Side-chain swaps in a minibinder against a Devosia acetyltransferase

The target is a GNAT family N-acetyltransferase from Devosia, or possibly one domain of it, and the binder is a 65-residue minibinder.

Target sequence: MAQARVAPQGVTFRAANAEDVDAIVDIFGRSRAVAMPFLPKLHTAEEDRGFIAGVISEARVTLVSLDKPIGFMAETEGWIDHLYLHPDFRGRGIGEALVRQAMARQGRLQLWCFAENYPARRFYERLSFAIERQTSGDNEEGLPDILYVWQREPA

Starting binder: METDEETAERYRRGGEDMVARFYGLMTPKEKELVEKKYKETKGMDPEERRREGRENLKHVFRWKN

In silico complex, binder last:
Amino acid sequence: MAQARVAPQGVTFRAANAEDVDAIVDIFGRSRAVAMPFLPKLHTAEEDRGFIAGVISEARVTLVSLDKPIGFMAETEGWIDHLYLHPDFRGRGIGEALVRQAMARQGRLQLWCFAENYPARRFYERLSFAIERQTSGDNEEGLPDILYVWQREPA
Amino acid sequence: METDEETAERYRRGGEDMVARFYGLMTPKEKELVEKKYKETKGMDPEERRREGRENLKHVFRWKN
């Protein structure tokens, strides 16, 4: 049974599995280093791998590929937990397509976003996510973050 | 004093499987933050406690954009 779907610019989407751990770890680390250089380094490579293996086990993880993996989205009930794209593939509608797939599956979505990640904040606000809560950084990073919420309007 | 494995099992028995899965990968600060929420929710309705714990995990441990 075919599991891949074609999206804008010829990328494909499929469900990730345990064999994708290393590819997703690479995307996770590379994308965060470029997009969020303000983040402290708190975890080892081994801890990152264990974390990503756990995410694949606990969440719906969609892998985005062209010639090779270029991004992923992790979602759980009511949440977009991660959305990362290789920097060279941003601004092409791929992130929006992923979020709208999650919106089609779920009537309400939440996510945490660092307050200093302005590009991500603009992205989610454009997709009708609204600020529900802001914190001063009672988290591992000690950095302010924002709880965003989107909810489907009644028909 | 509980070991990490004993703590993870406590969360698992309470239905907080995600916290249990990731506990051994947490730094001391992360463990402190999840344990603080656990103490704060003592006596809460079990379903409400699980919901609070899940939201806290996503706030304090790596589940951000």
């Amino acid at each position: 049974m075919a599991q891949a779907r074609v999206a804008p610019q010829g990328v494909t989407f499929r469900a990730a599995n345990a064999e994708d751990v290393d590819a997703i770890v690479d995307i996770f680390g590379r994308s965060r280093a470029v997009a969020m250089p303000f983040l402290p380094k708190l975890h080892t490579a081994e801890e990152d791998r264990g974390f990503i293996a756990g995410v694949i086990s606990e969440a719906r993880v969609t892998l985005v590929s062209l010639d090779k993996p270029i991004g992923f989205m992790a979602e759980t009930e009511g949440w977009i937990d991660h959305l990362y794209l290789h920097p060279d593939f941003r601004g092409r509608g791929i992130g929006e397509a992923l979020v709208r797939q999650a919106m089609a599956r779920q009537g309400r979505l939440q996510l945490w976003c660092f307050a200093e990640n302005y590009p991500a904040r603009r992205f989610y606000e454009r997709l009708s996510f609204a600020i529900e809560r802001q914190t001063s950084g009672d988290n591992e990073e000690g950095l302010p973050d924002i709880l965003y919420v989107w909810q489907r309007e009644p028909a | 004093m509980e070991t990490d494995e004993e703590t993870a099992e406590r969360y698992r028995r309470g239905g907080e499987d995600m916290v249990a899965r990731f506990y051994g990968l947490m730094t001391p600060k992360e463990k402190e933050l999840v344990e603080k929420k656990y103490k704060e929710t003592k006596g809460m309705d079990p379903e409400e406690r699980r919901r609070e714990g899940r939201e806290n995990l996503k706030h304090v441990f790596r589940w951000k954009n």

The site on the target spans a helix carrying Asp48, Phe51 and Glu58, strands bearing Trp79, Asp81 and Trp112, and an acidic loop from Asp138 to Glu141. The binder meets it with three helices and a tail, residues 61 to 65. All structures and outcomes here are computed from models of the interface, not measured. Each step starts from the best design so far, called the reference, and is compared with it.

Step 1. The swaps are F22Y, L25A and R62K. Binder Phe22 and Leu25 lie along the target's helix between Gly50 and Val55, while Arg62 touches target Phe28, His43 and Phe51 and pairs with Asp48. Predicted affinity falls sharply. No reliable placement of the binder emerges, so any reason is a guess: a new hydroxyl and a shortened leucine may spoil the nonpolar fit against that helix.

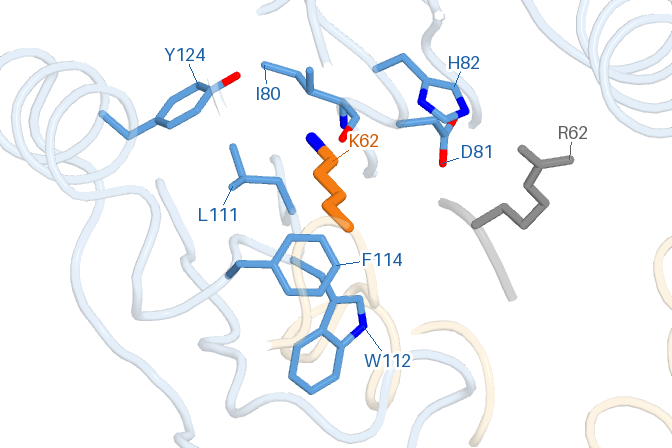
R62K laid onto the reference pose, with the old side chain gray, the new one orange and target residues, including Asp81, His82 and Trp112, blue. Here and below, any dashes link polar atoms that lie close in one sampled model; the text follows the consensus of the predictions, so the two can differ.

Step 2. K64M replaces a binder lysine that rests against target Trp112, Phe114 and Asp145 and forms a salt bridge with Glu141. This swap alone is predicted to be strongly deleterious, and the bound arrangement becomes uncertain. Methionine keeps a long chain but has no charge, which suggests that the positive tip matters beside these acidic residues.

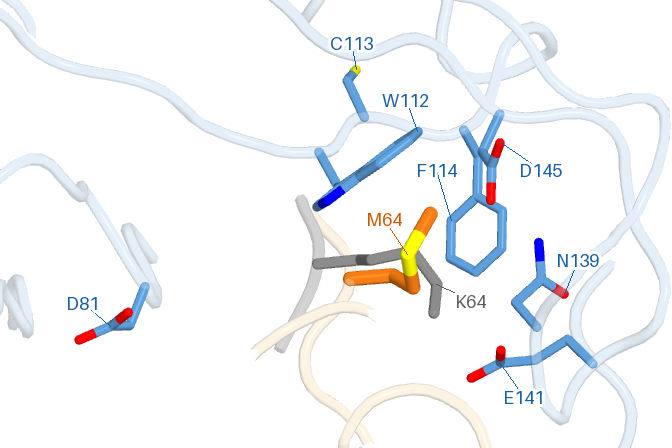
K64M among target Trp112, Phe114, Glu141 and Asp145.

Step 3. K58R and H59F alter neighbours on the binder's fourth helix. Lys58 engages target Thr76, Trp79 and Asp81, and His59 leans on target Trp112 while hydrogen-bonding to Asp145 and the Asp138 backbone. The variant comes out behind in the prediction. Arginine keeps the lysine's partners, but phenylalanine cannot make the histidine's hydrogen bonds, and binder Val60 loses its backbone link to target Glu140. H59F is the likelier cause, though it is not tested alone.

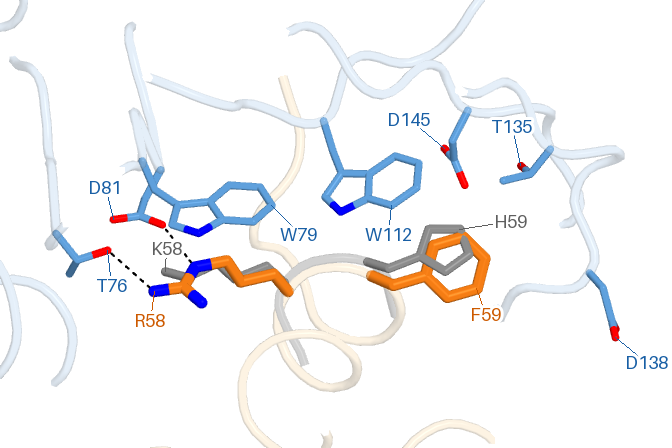
H59F and K58R with target Thr76, Trp79, Asp81, Trp112 and Asp145.

Step 4. F22M, L25N and K58I come together. Binder Phe22 and Leu25 cover the target helix around Gly50, Phe51 and Gly54, and Lys58 pairs with target Asp81. The design is predicted to bind far more weakly, with no dependable model of the complex. Glycines leave a flat helical surface that large nonpolar side chains can cover, so losing the ring and adding an amide may hurt, but the effects cannot be separated.

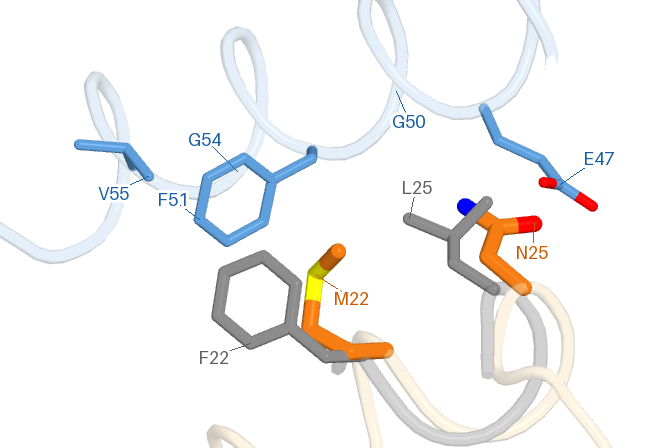
F22M and L25N laid onto the reference pose beside target Gly50, Phe51, Gly54 and Val55.

Step 5. Next are E55Y, V60N and F61V. Binder Glu55 only grazes target Trp79 and Trp112, Val60 sits against target Asn139 and the Glu140 backbone, and Phe61 touches target Phe51. In the prediction, the set finishes far behind. Its position is too uncertain to read contacts from; one possibility is that changing residues 60 and 61 unsettles the start of the tail.

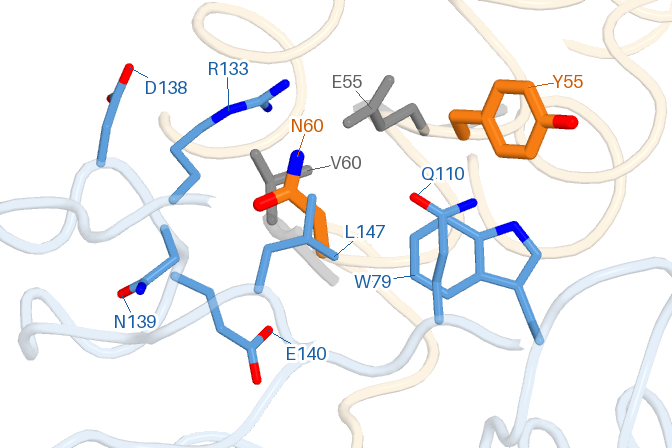
E55Y and V60N laid onto the reference pose near target Trp79, Asn139 and Glu140.

Step 6. R21E and L33E put glutamates on the binder's second and third helices. Arg21 bonds to target Ser57 and Glu58, and Leu33 contacts target Asp138 and Asn139. The pair is predicted to be severely damaging. No trustworthy pose results. Both new carboxylates would face acidic parts of the target, making repulsion a plausible reason.

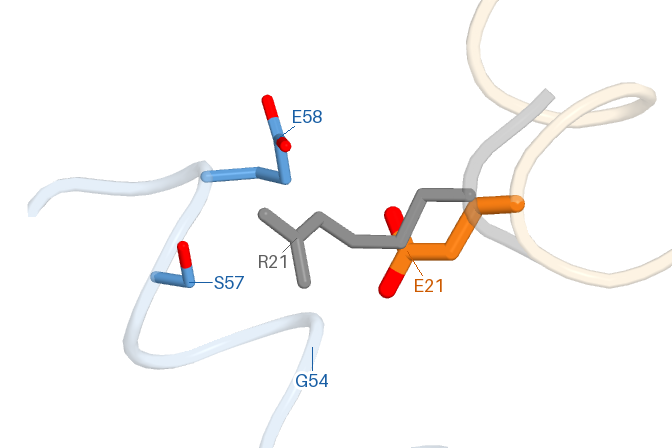
R21E laid onto the reference pose by target Gly54, Ser57 and Glu58.

Step 7. E55K accompanies R62H. Binder Glu55 is at the fringe of target Trp79 and Trp112, while Arg62 bridges to target Asp48 but also lies near the positive Arg32. Predicted affinity drops steeply. The binder settles differently, with Lys55 making no lasting contact and His62 only brushing the region around target Tyr84 and Phe114. With the pose changed, neither swap can be singled out.

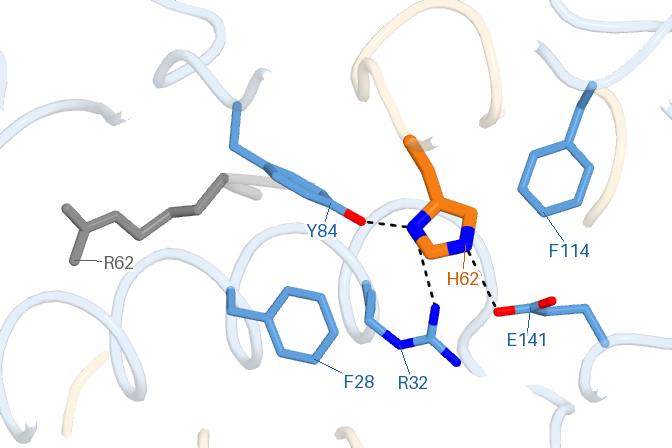
R62H, with the old binder laid onto the new pose, near target Phe28, Arg32, Tyr84 and Phe114.

Step 8. R62G and N65Q both change the binder's tail. Arg62 sits among target Phe28, Arg32, Asp48 and Phe51, and Asn65 hydrogen-bonds to the backbone of target Leu83, Trp112 and Phe114. The variant is predicted to bind more tightly and becomes the reference. Gly62 hardly meets the target, and binder Trp63 now occupies the space by target Phe28 and Arg32. Gln65 keeps the backbone pairing with target Trp112 and Phe114 and reaches Tyr124 with a hydrogen bond. Less charge repulsion, a more flexible tail or the longer amide could each contribute.

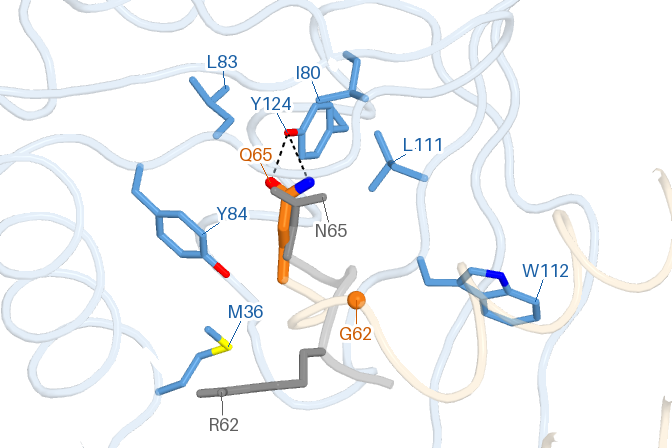
N65Q and R62G with target Leu83, Tyr84, Trp112 and Tyr124.

Step 9. F61Y, G62W and K64G rework the tail again. Binder Phe61 touches target Phe51, Gly62 skims target His82, and Lys64 now pairs with target Glu141 and Asp145. The predicted loss of affinity is large. The binder relocates, placing Tyr61 on target Arg90 and Trp62 on target Leu85. Removing the lysine is a likely contributor, given step 2, and bulk at position 62 may add to the problem.

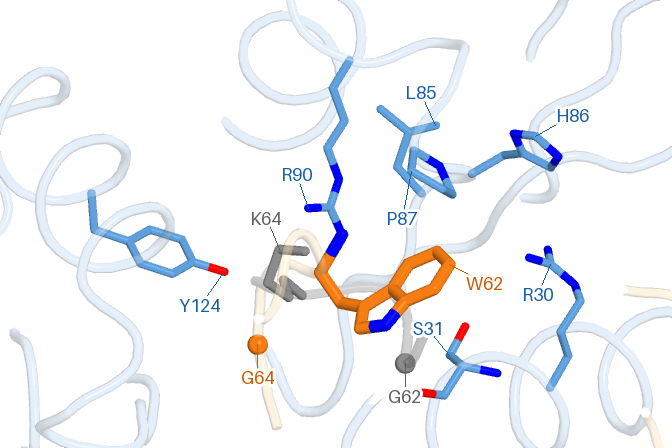
K64G and G62W, with the old binder laid onto the new pose, near target Leu85, Arg90 and Tyr124.

Step 10. W63Y exchanges the binder ring that lies against target Phe28, Arg32 and Phe51. Predicted affinity rises, and the swap is carried forward. Tyr63 keeps those neighbours, adds target His43, and hydrogen-bonds to target Asp48 and, through its backbone, Arg32. Elsewhere, binder Arg21 lets go of target Ser57 and Glu58. The smaller ring probably fits this region more easily; how much the hydroxyl adds is not established.

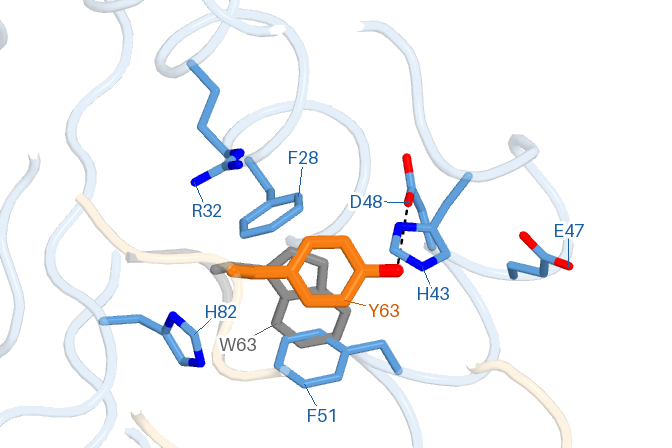
W63Y among target Phe28, Arg32, His43, Asp48 and Phe51.

Step 11. R21K changes a binder arginine that now contacts only target Gly54. The swap is predicted to be neutral, so the reference stands. Lys21 forms a salt bridge with target Glu58, while binder Tyr63 loses its backbone bond to target Tyr84. The two changes may offset each other, or this ion pair may simply be worth little.

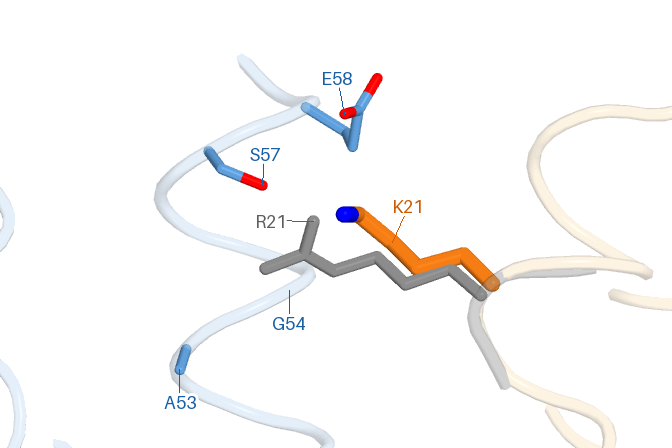
R21K beside target Gly54, Ser57 and Glu58.

Step 12. E32A trims a glutamate on the binder's third helix that has no stable partner on the target. Predicted affinity is essentially unchanged, and the swap is not kept. Ala32 also stays clear of the target, which probably explains the result, although polar contacts shift at binder Arg21 and Lys29.

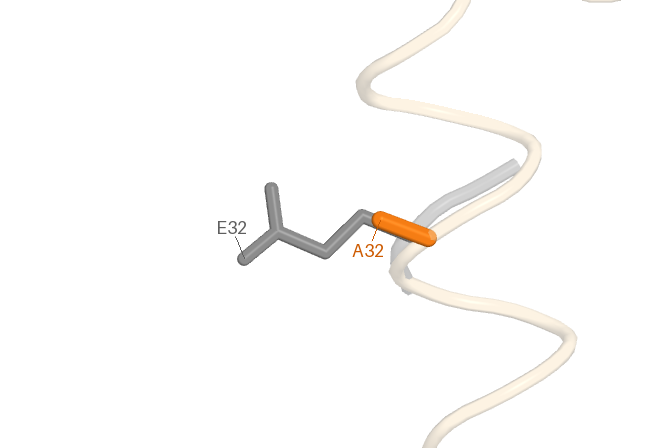
E32A, with no target residue near enough to draw.

Step 13. K58A shortens the binder lysine that lies on target Trp79 and bonds to Thr76 and Asp81. The variant is predicted to bind more weakly. Ala58 still touches Trp79 but makes neither polar contact, and binder Arg54 moves in on target Thr76 and Trp79. Alanine may be too small to cover the indole well, so the loss need not come from charge.

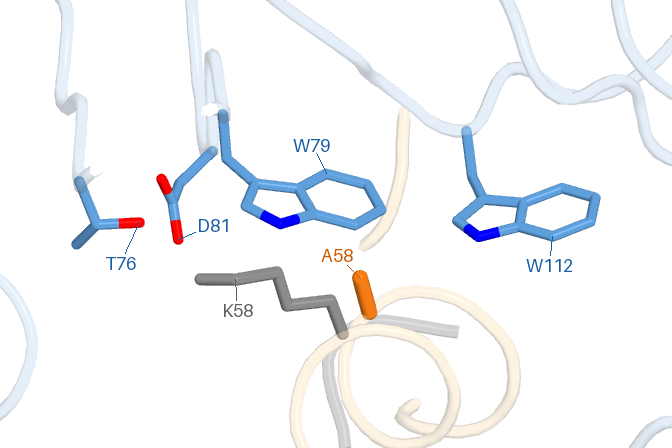
K58A with target Thr76, Trp79, Asp81 and Trp112.

Step 14. R13A, G24P and E30A fall on three binder helices. Arg13 and Gly24 have no persistent target contact, whereas Glu30 hydrogen-bonds to target His43 and lies against Glu140. The combination comes out ahead in the prediction and is the new reference. Ala30 stays on Glu140, and binder Lys29 and Leu33 gain contacts with target Asn139, though some others lapse, including Lys29's bridge to target Asp138. Removing a carboxylate beside the acidic loop is a plausible benefit, but the other swaps may act through the binder's shape.

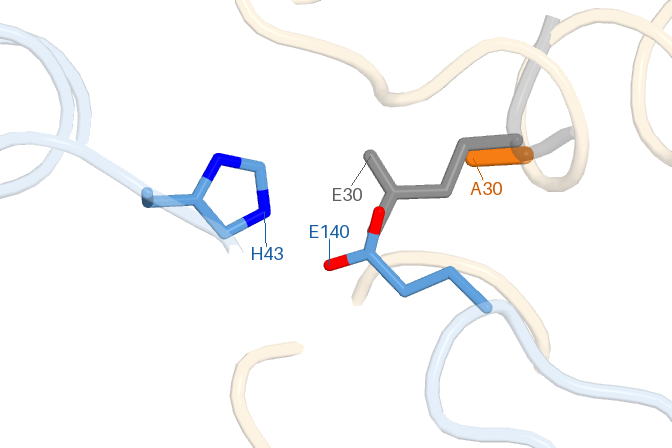
E30A next to target His43 and Glu140.

Step 15. The swaps are L25V, L33S and F61I. Binder Leu25 spans target Glu47, Gly50 and Phe51, Leu33 meets target Asn139, and Phe61 touches target His43, Phe51 and Glu140. Together they are predicted to be deleterious. Val25 retains only Glu47, Ser33 loses steady contact, and Ile61 merely grazes the acidic loop. The smaller side chains seem unable to fill the same space, though their separate costs are unknown.

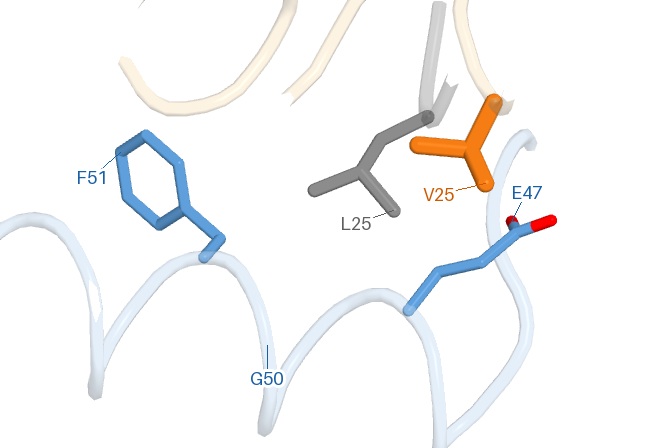
L25V against target Glu47, Gly50 and Phe51.

Step 16. K58L is paired with Y63F. Binder Lys58 contacts target Thr76, Trp79 and Asp81, and Tyr63 sits by target Phe28 and Phe51, bonded to Asp48. The pair is predicted to be tolerated, about level with the reference, and is not adopted. Leu58 keeps only Trp79, while Phe63 shifts to lie on target Phe51, Val55, Asp81 and His82. Nonpolar packing can apparently stand in for the lost polar bonds, unless one swap masks the other's cost.

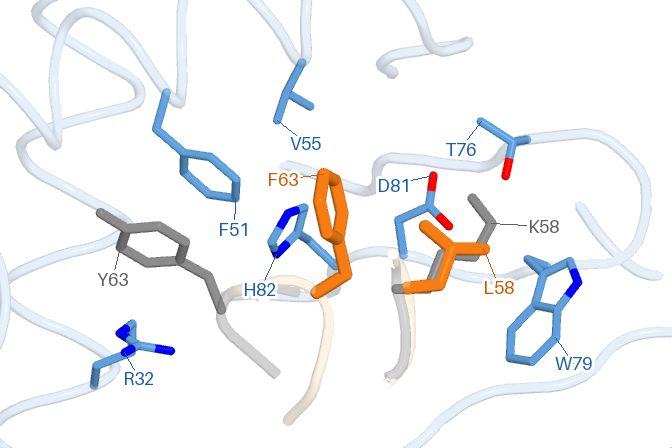
Y63F and K58L with target Phe51, Val55, Trp79, Asp81 and His82.

The best design overall is the reference from step 14, carrying R13A, G24P, E30A, R62G, W63Y and N65Q. It is predicted to bind far more tightly than the start, and its interface is modelled with confidence.

Final binder: METDEETAERYRAGGEDMVARFYPLMTPKAKELVEKKYKETKGMDPEERRREGRENLKHVFGYKQ

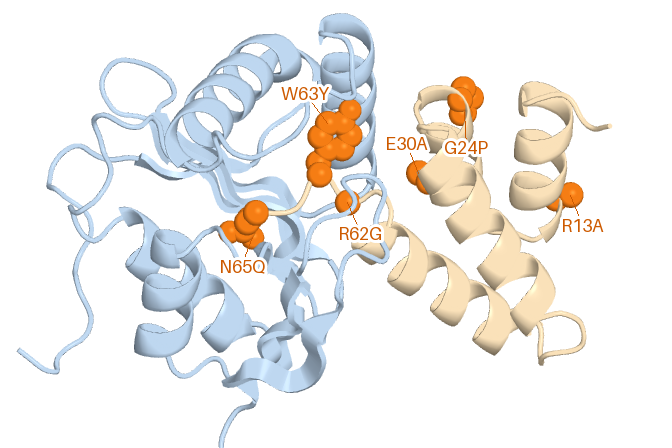
The whole final complex, with the target pale blue, the binder pale orange and side chains that differ from the start as orange spheres.

The predictions favor a binder whose tail carries much of the interface. They favor lysine at 64, between the target's aromatic Trp112 and Phe114 and its acidic Glu141 and Asp145, and a single aromatic ring at 63, where tyrosine does better than tryptophan. Glycine at 62 and glutamine at 65 are favored as a pair. On the binder's fourth helix, position 58 appears to need enough side chain to cover target Trp79, and His59 supplies hydrogen bonding toward target Asp145.

Evidence from combined swaps also supports keeping the large nonpolar binder residues Phe22, Leu25 and Phe61 around target Phe51, and the uncharged Ala30, Leu33 and Val60 along the target's acidic loop. The predictions argue against acidic side chains facing that loop, against shrinking the nonpolar residues that cover the site, against alanine at binder position 58, and against removing the positive charge at 64.